Target, a putative bacterial nucleic acid-binding protein with a PIN domain: MKIVSNTGPIIALAKIGKLGLLKEIAPEVLIPLTIYRELFAKVGRESQVIDQALADFMRVTEVKEIDPVITIAIAGLDEGEKQAIALASTFSEELVLLLDDRAGRRVAQKLGFSTTGSIGVLLRLKEKGAIENVGLLLSEMRDRGYWLDDKVIEVAKRLAGEND

Starting binder, a nanobody of 122 residues: QVQLQESGGGLVQAGGSLRLSCAASGNILIYYIMGWYRQAPGKEREFVASITRNGYTDYADSVKGRFTISRDNAKNTVYLQMNSLKPEDTAVYYCAVEELNDDPLPTVEEYWGQGTQVTVSS

The site combined helices and loops. On the target, Ile119, Leu123, Val152, Val155 and Leu159 offered a hydrophobic surface, bordered by basic Arg102, Arg105, Lys151 and Arg158 and an acidic loop at Asp100 and Asp101. The nanobody's CDR3 covered much of this, while CDR1 and CDR2 gathered around target Leu123 and Leu159. Numbering runs sequentially along each chain and follows no antibody scheme.

All structures and outcomes here were computed, with no measurement of affinity behind them. Each variant was compared with the parent sequence, the best design up to that point.

## Position 104

Mutating proline 104 to glutamate in CDR3 was predicted to be highly advantageous, and this variant became the parent sequence. Proline had rested against target Asp101. Glutamate lay against target Asp100 instead, and their backbones formed a hydrogen bond. Since proline has no amide hydrogen and restricts a loop, freeing the backbone plausibly outweighed bringing like charges together. Binder Tyr31 and Asn101 also gained hydrogen bonds to target Thr116 and Arg105 respectively, while binder Arg53 lost its salt bridge to target Glu127.

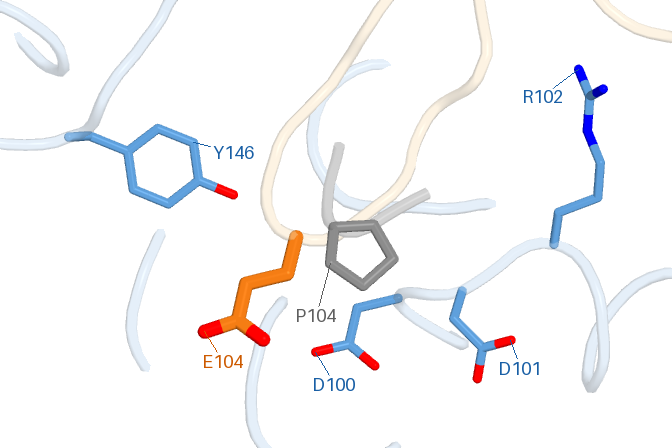
Proline 104 to glutamate near target Asp100 and Asp101, with the old side chain gray, the new one orange and target residues blue. Here and below, any dashes link polar atoms that lie close in one sampled model; only those that persist from model to model count as bonds in the text.

## Position 102

Changing aspartate 102 to asparagine in CDR3 was predicted to be severely damaging. Aspartate had hydrogen-bonded to the target backbone from Gly117 through Gly120, where a helix begins. Asparagine kept the bonds to Gly117 and Ile119 but lost those to Ser118 and Gly120. A helix's first turn exposes amide hydrogens and a partial positive charge, which probably suited a carboxylate better than a neutral amide.

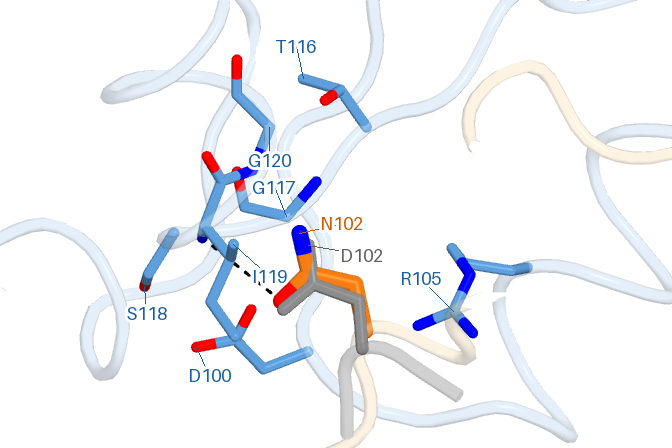
Aspartate 102 to asparagine beside target Arg105 and Gly117 through Gly120.

## Position 52

In CDR2, threonine 52 to isoleucine was predicted to be damaging. Both side chains packed against target Leu159, but neighbors suffered: binder Asn54 lost its hydrogen bond to target Glu127, and binder Tyr56 left target Leu159 and Ala160. The extra bulk may have disturbed how the loop sat.

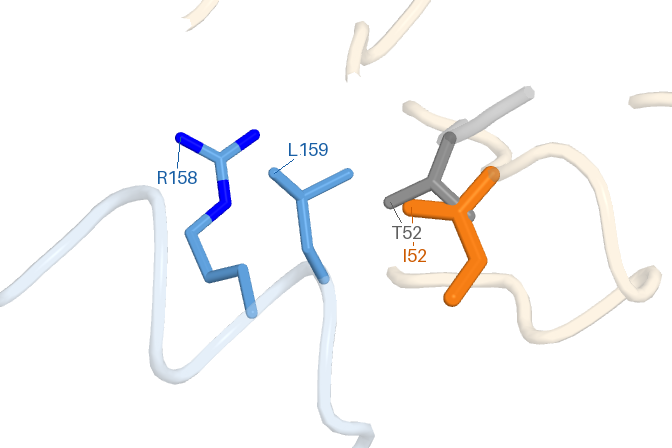
Threonine 52 to isoleucine near target Arg158 and Leu159.

## Positions 99 and 104

Glutamate 99 to valine, together with glutamate 104 to aspartate, was predicted to be tolerated, leaving the parent sequence in place. Valine gave up a salt bridge to target Arg102, which therefore seemed dispensable. The shorter aspartate preserved the backbone hydrogen bond with target Asp100, consistent with the backbone mattering more than side-chain length at binder position 104.

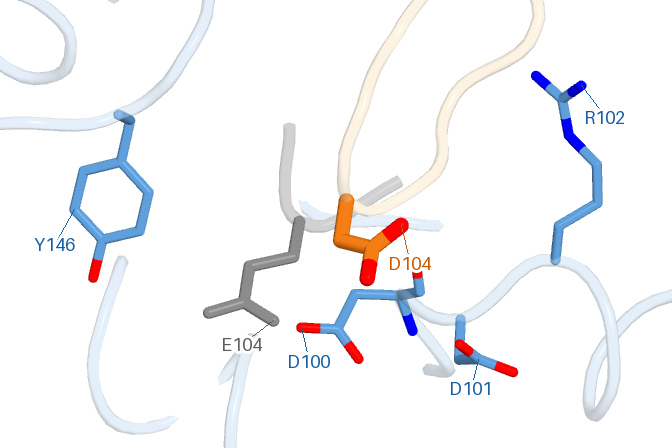
Glutamate 104 to aspartate near target Asp100, Asp101 and Arg102.

## Position 52 again

The mutation of threonine 52 to arginine was predicted to be damaging. Arginine stayed against target Leu159 and added a hydrogen bond to its backbone. However, binder Tyr56 again lost target Leu159 and Ala160, and binder Ile33 lost target Val155. Two chemically different replacements had dislodged the same tyrosine, suggesting limited room here.

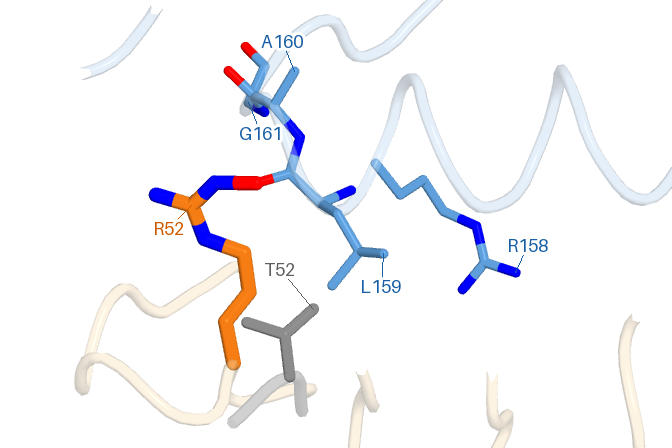
Threonine 52 to arginine beside target Arg158 through Gly161.

## Positions 33 and 98

Pairing isoleucine 33 to methionine with glutamate 98 to aspartate was predicted to be very damaging. In CDR1, methionine retained contact with target Val155 and Arg158 but not Leu159. In CDR3, glutamate had formed salt bridges with target Lys151 and Arg158, whereas aspartate, probably too short to reach, held no lasting contact. Either loss could have driven the result.

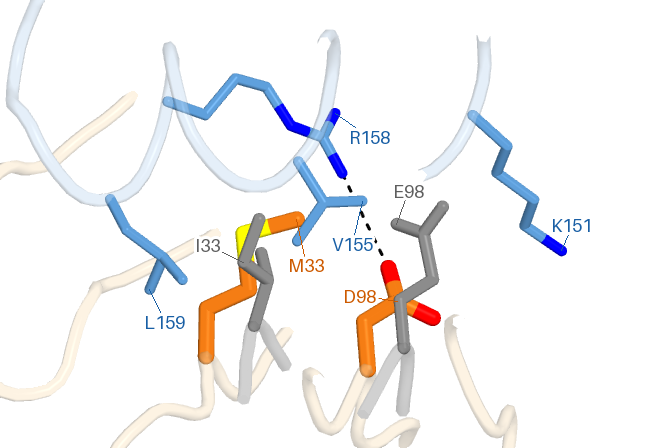
Isoleucine 33 to methionine and glutamate 98 to aspartate, with target Lys151, Val155, Arg158 and Leu159.

## Position 33

Replacing isoleucine 33 with proline was predicted to be severely damaging, and the complex could not be modelled reliably. Isoleucine had lain against target Val155, Arg158 and Leu159. Proline has less reach and may also have distorted the backbone at the end of CDR1.

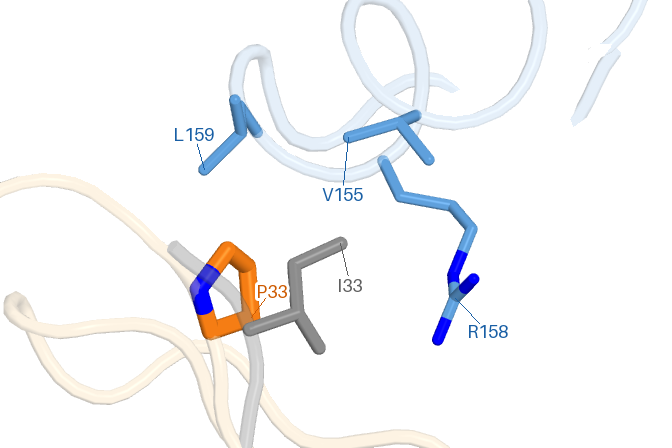
Isoleucine 33 to proline, laid onto the parent's pose near target Val155, Arg158 and Leu159.

## Positions 30 and 106

A variant carrying isoleucine 30 to arginine and proline 106 to glutamine was predicted to be damaging. In CDR1, packing against target Gln109 gave way to a positive charge near target Arg124. In CDR3, proline had nestled among target Ile119, Leu148 and Val152, and glutamine traded Val152 for a hydrogen bond to target Tyr146. Charge repulsion and a polar group on a hydrophobic patch were both plausible costs.

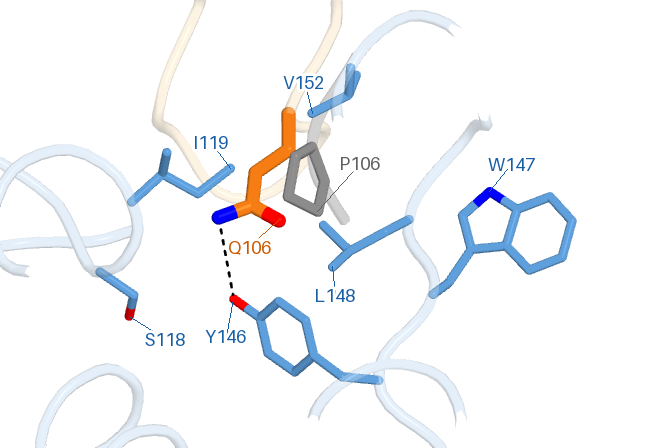
Proline 106 to glutamine among target Ile119, Tyr146, Leu148 and Val152.

## Positions 27 and 31

Two CDR1 mutations, asparagine 27 to threonine and tyrosine 31 to isoleucine, were together predicted to be highly damaging. No dependable binding arrangement emerged. Asparagine had only grazed target Arg106, while tyrosine had hydrogen-bonded to target Thr116 and covered Gly120 and Leu123. The tyrosine had more contact to lose, but the two effects could not be separated.

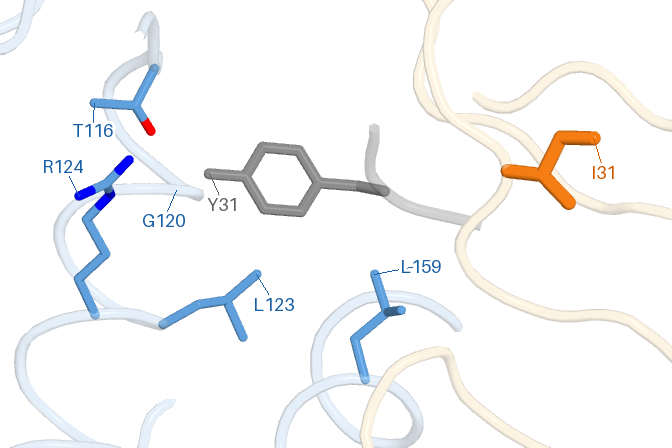
Tyrosine 31 to isoleucine, laid onto the parent's pose near target Thr116, Gly120 and Leu123.

## Positions 103 and 106

Combining aspartate 103 to tyrosine with proline 106 to methionine was predicted to be strongly damaging. Aspartate had touched target Asp101, and tyrosine spread across target Asp100, Asp101, Arg102 and Arg105. Methionine reached target Met141 but let go of Val152. Meanwhile, binder Asn101 and Asp102 lost their hydrogen bonds to target Arg105, so the larger side chains may have pushed CDR3 out of position.

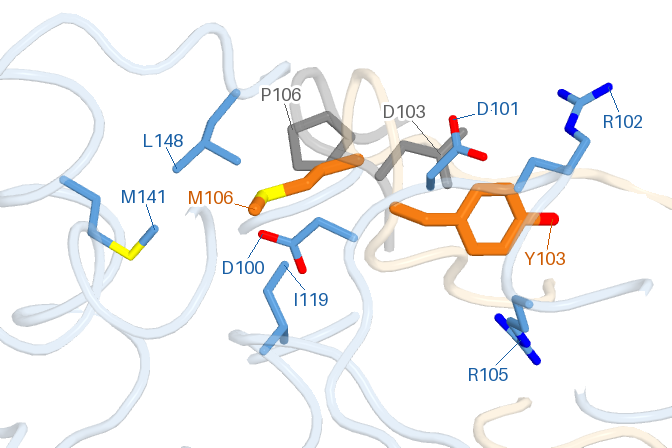
Aspartate 103 to tyrosine and proline 106 to methionine, with target Asp100 through Arg102, Arg105, Ile119, Met141 and Leu148.

## Position 109

On its own, glutamate 109 to tyrosine in CDR3 was predicted to be very damaging. Glutamate had formed a salt bridge with target Arg102, but tyrosine found no consistent partner. The nanobody shifted on the target, and binder Asn101 also lost contact with that arginine. The acid may have helped hold the loop in place.

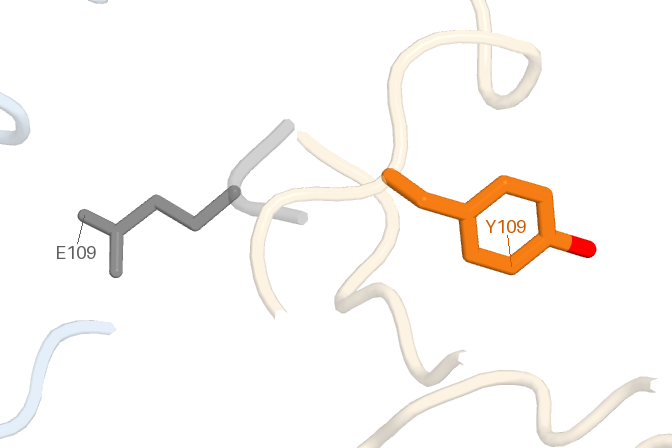
Glutamate 109 to tyrosine, with the parent laid onto the new pose and no target residue close enough to draw.

## Positions 100 and 102

Leucine 100 to phenylalanine, made with aspartate 102 to serine, was predicted to be severely damaging and yielded no trustworthy model of the complex. Leucine had sat against target Ile119 and Leu159, where a rigid ring might not fit. Serine lacked the charge that had faced the start of the target helix. Given the asparagine result, that change alone might have sufficed.

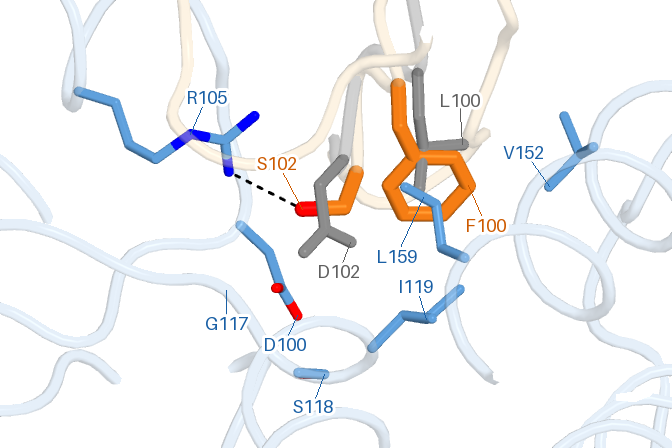
Leucine 100 to phenylalanine and aspartate 102 to serine near target Arg105, Gly117 through Ile119, Val152 and Leu159.

## Positions 31 and 32

Tyrosine 31 to leucine with tyrosine 32 to asparagine was predicted to be advantageous, and both mutations entered the parent sequence. Leucine kept only the packing against target Leu123, while position 32 merely brushed target Leu159 before and after. Binder Leu100 gained target Val155 and Ala156, although binder Ile33 lost Val155 and binder Asn101 lost target Arg102 and Arg105. A smaller CDR1 surface may have let CDR3 settle onto the hydrophobic patch. The tyrosine's hydrogen bond to target Thr116 thus seemed unnecessary, and its loss was unlikely to explain the earlier isoleucine variant by itself.

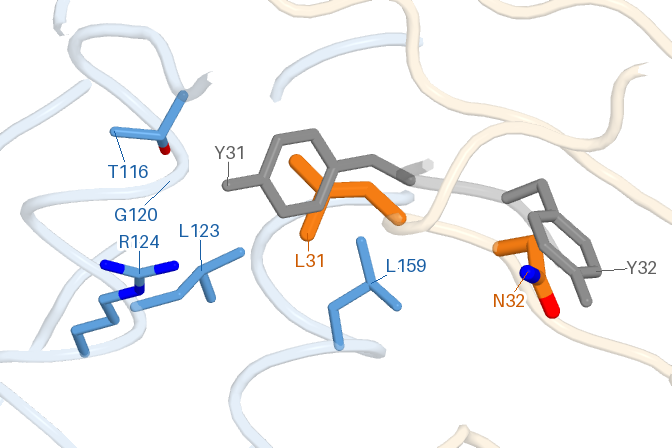
Tyrosine 31 to leucine and tyrosine 32 to asparagine near target Thr116, Leu123 and Leu159.

## Position 99

Glutamate 99 to glutamine was predicted to be tolerated and was not carried forward. In this parent the glutamate had no persistent target contact, and glutamine made none either. As with valine, the charge appeared to matter little.

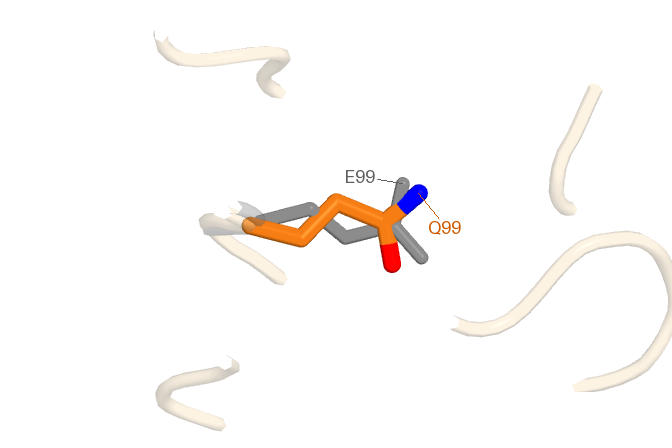
Glutamate 99 to glutamine, with no target residue close enough to draw.

## Positions 105 and 108

The combination of leucine 105 to arginine and valine 108 to asparagine was predicted to be highly damaging, with the nanobody's placement left uncertain. Leucine had leaned on target Trp147, and valine on target Lys151, Val152 and Val155. Making both CDR3 positions polar probably removed useful hydrophobic packing, though their separate contributions remained unknown.

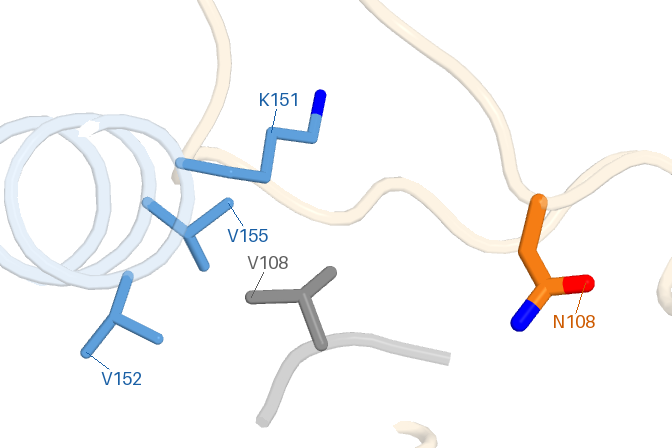
Valine 108 to asparagine, laid onto the parent's pose near target Lys151, Val152 and Val155.

## Position 54

In CDR2, asparagine 54 to glutamate was predicted to be neutral, so the parent sequence stood. The hydrogen bond to target Glu127 disappeared with nothing in its place. That bond was probably worth little, as is common at a solvent-exposed edge.

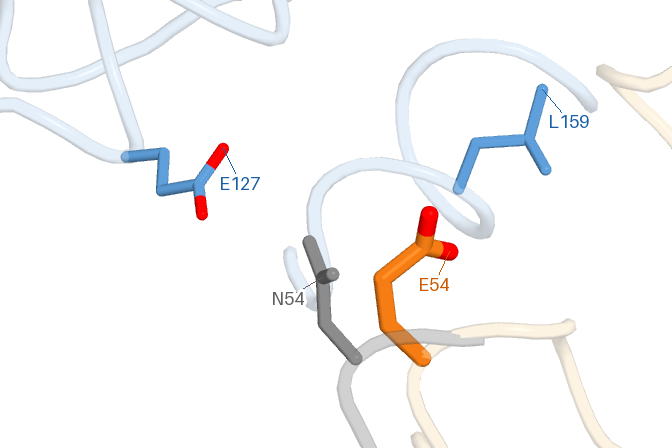
Asparagine 54 to glutamate near target Glu127 and Leu159.

## Positions 54 and 105

Asparagine 54 to aspartate plus leucine 105 to isoleucine was predicted to be advantageous, giving a new parent sequence. Aspartate dropped the hydrogen bond to target Glu127, and isoleucine stayed against target Trp147. Neither contact explained the gain. Elsewhere, binder Asn101 recovered target Arg102 and Arg105, and binder Leu29 gained target Arg102, while binder Asp103 lost a salt bridge to that arginine and binder Tyr56 left target Leu159. A subtle resettling of the loops was possible, but neither mutation could be credited alone.

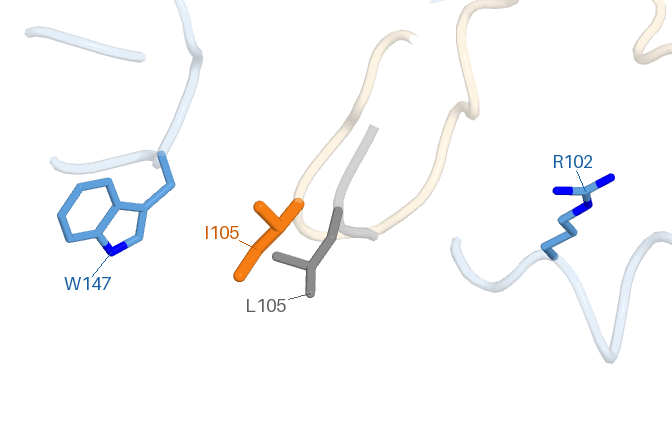
Leucine 105 to isoleucine near target Arg102 and Trp147.

## Position 102 again

Mutating aspartate 102 to threonine was predicted to be severely damaging. Threonine hydrogen-bonded to target Arg105 and still touched Ile119, but the bonds to the target backbone from Gly117 through Gly120 vanished. Like asparagine, it seemed unable to stand in for a carboxylate at the start of the helix.

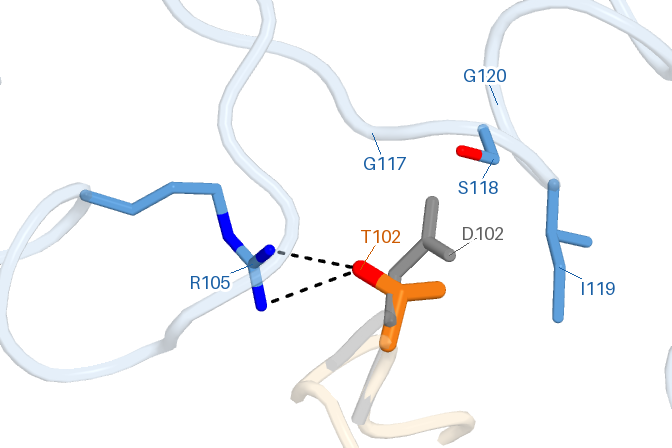
Aspartate 102 to threonine beside target Arg105 and Gly117 through Gly120.

## The resulting design

The best design carried tyrosine 31 to leucine, tyrosine 32 to asparagine, asparagine 54 to aspartate, proline 104 to glutamate and leucine 105 to isoleucine. It was predicted to be far better than the starting nanobody, with a confidently modelled interface.

Final sequence: QVQLQESGGGLVQAGGSLRLSCAASGNILILNIMGWYRQAPGKEREFVASITRDGYTDYADSVKGRFTISRDNAKNTVYLQMNSLKPEDTAVYYCAVEELNDDEIPTVEEYWGQGTQVTVSS

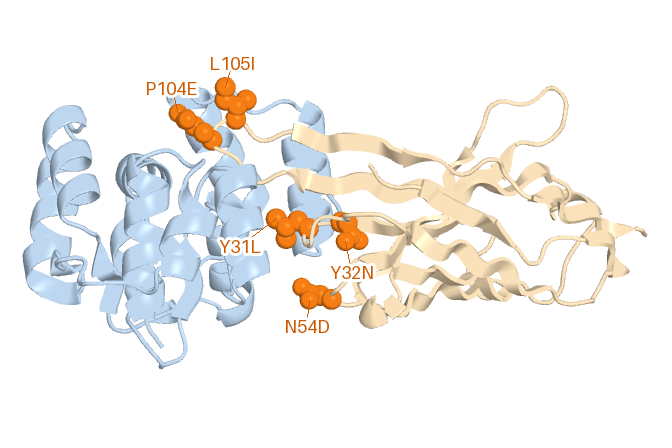
The whole final complex, with the target pale blue, the binder pale orange and side chains that differ from the start as orange spheres.

## What the predictions favored

The clearest preference was for aspartate at binder position 102, facing the target backbone from Gly117 through Gly120. Every variant that neutralized it fared much worse. At binder position 104, the predictions favored leaving proline behind for a residue whose backbone could bond to target Asp100, with glutamate and aspartate both accommodated.

The hydrophobic surface favored modest nonpolar side chains on the binder: Leu31 against target Leu123, Ile33 and Leu100 around Leu159, Ile105 on Trp147, and Pro106 and Val108 around Val152. Much of this evidence came from paired mutations, so individual requirements were less certain. Binder Glu98 and Glu110 matched target Lys151, with Glu98 also reaching Arg158, though Glu110 was never varied. Binder Glu109 was worth keeping over tyrosine, whereas positions 54 and 99 allowed some freedom.

The predictions argued against enlarging binder Thr52, placing proline at position 33, and crowding CDR3 or making its hydrophobic face polar. New contacts at a mutated residue were a poor guide when its neighbors lost theirs.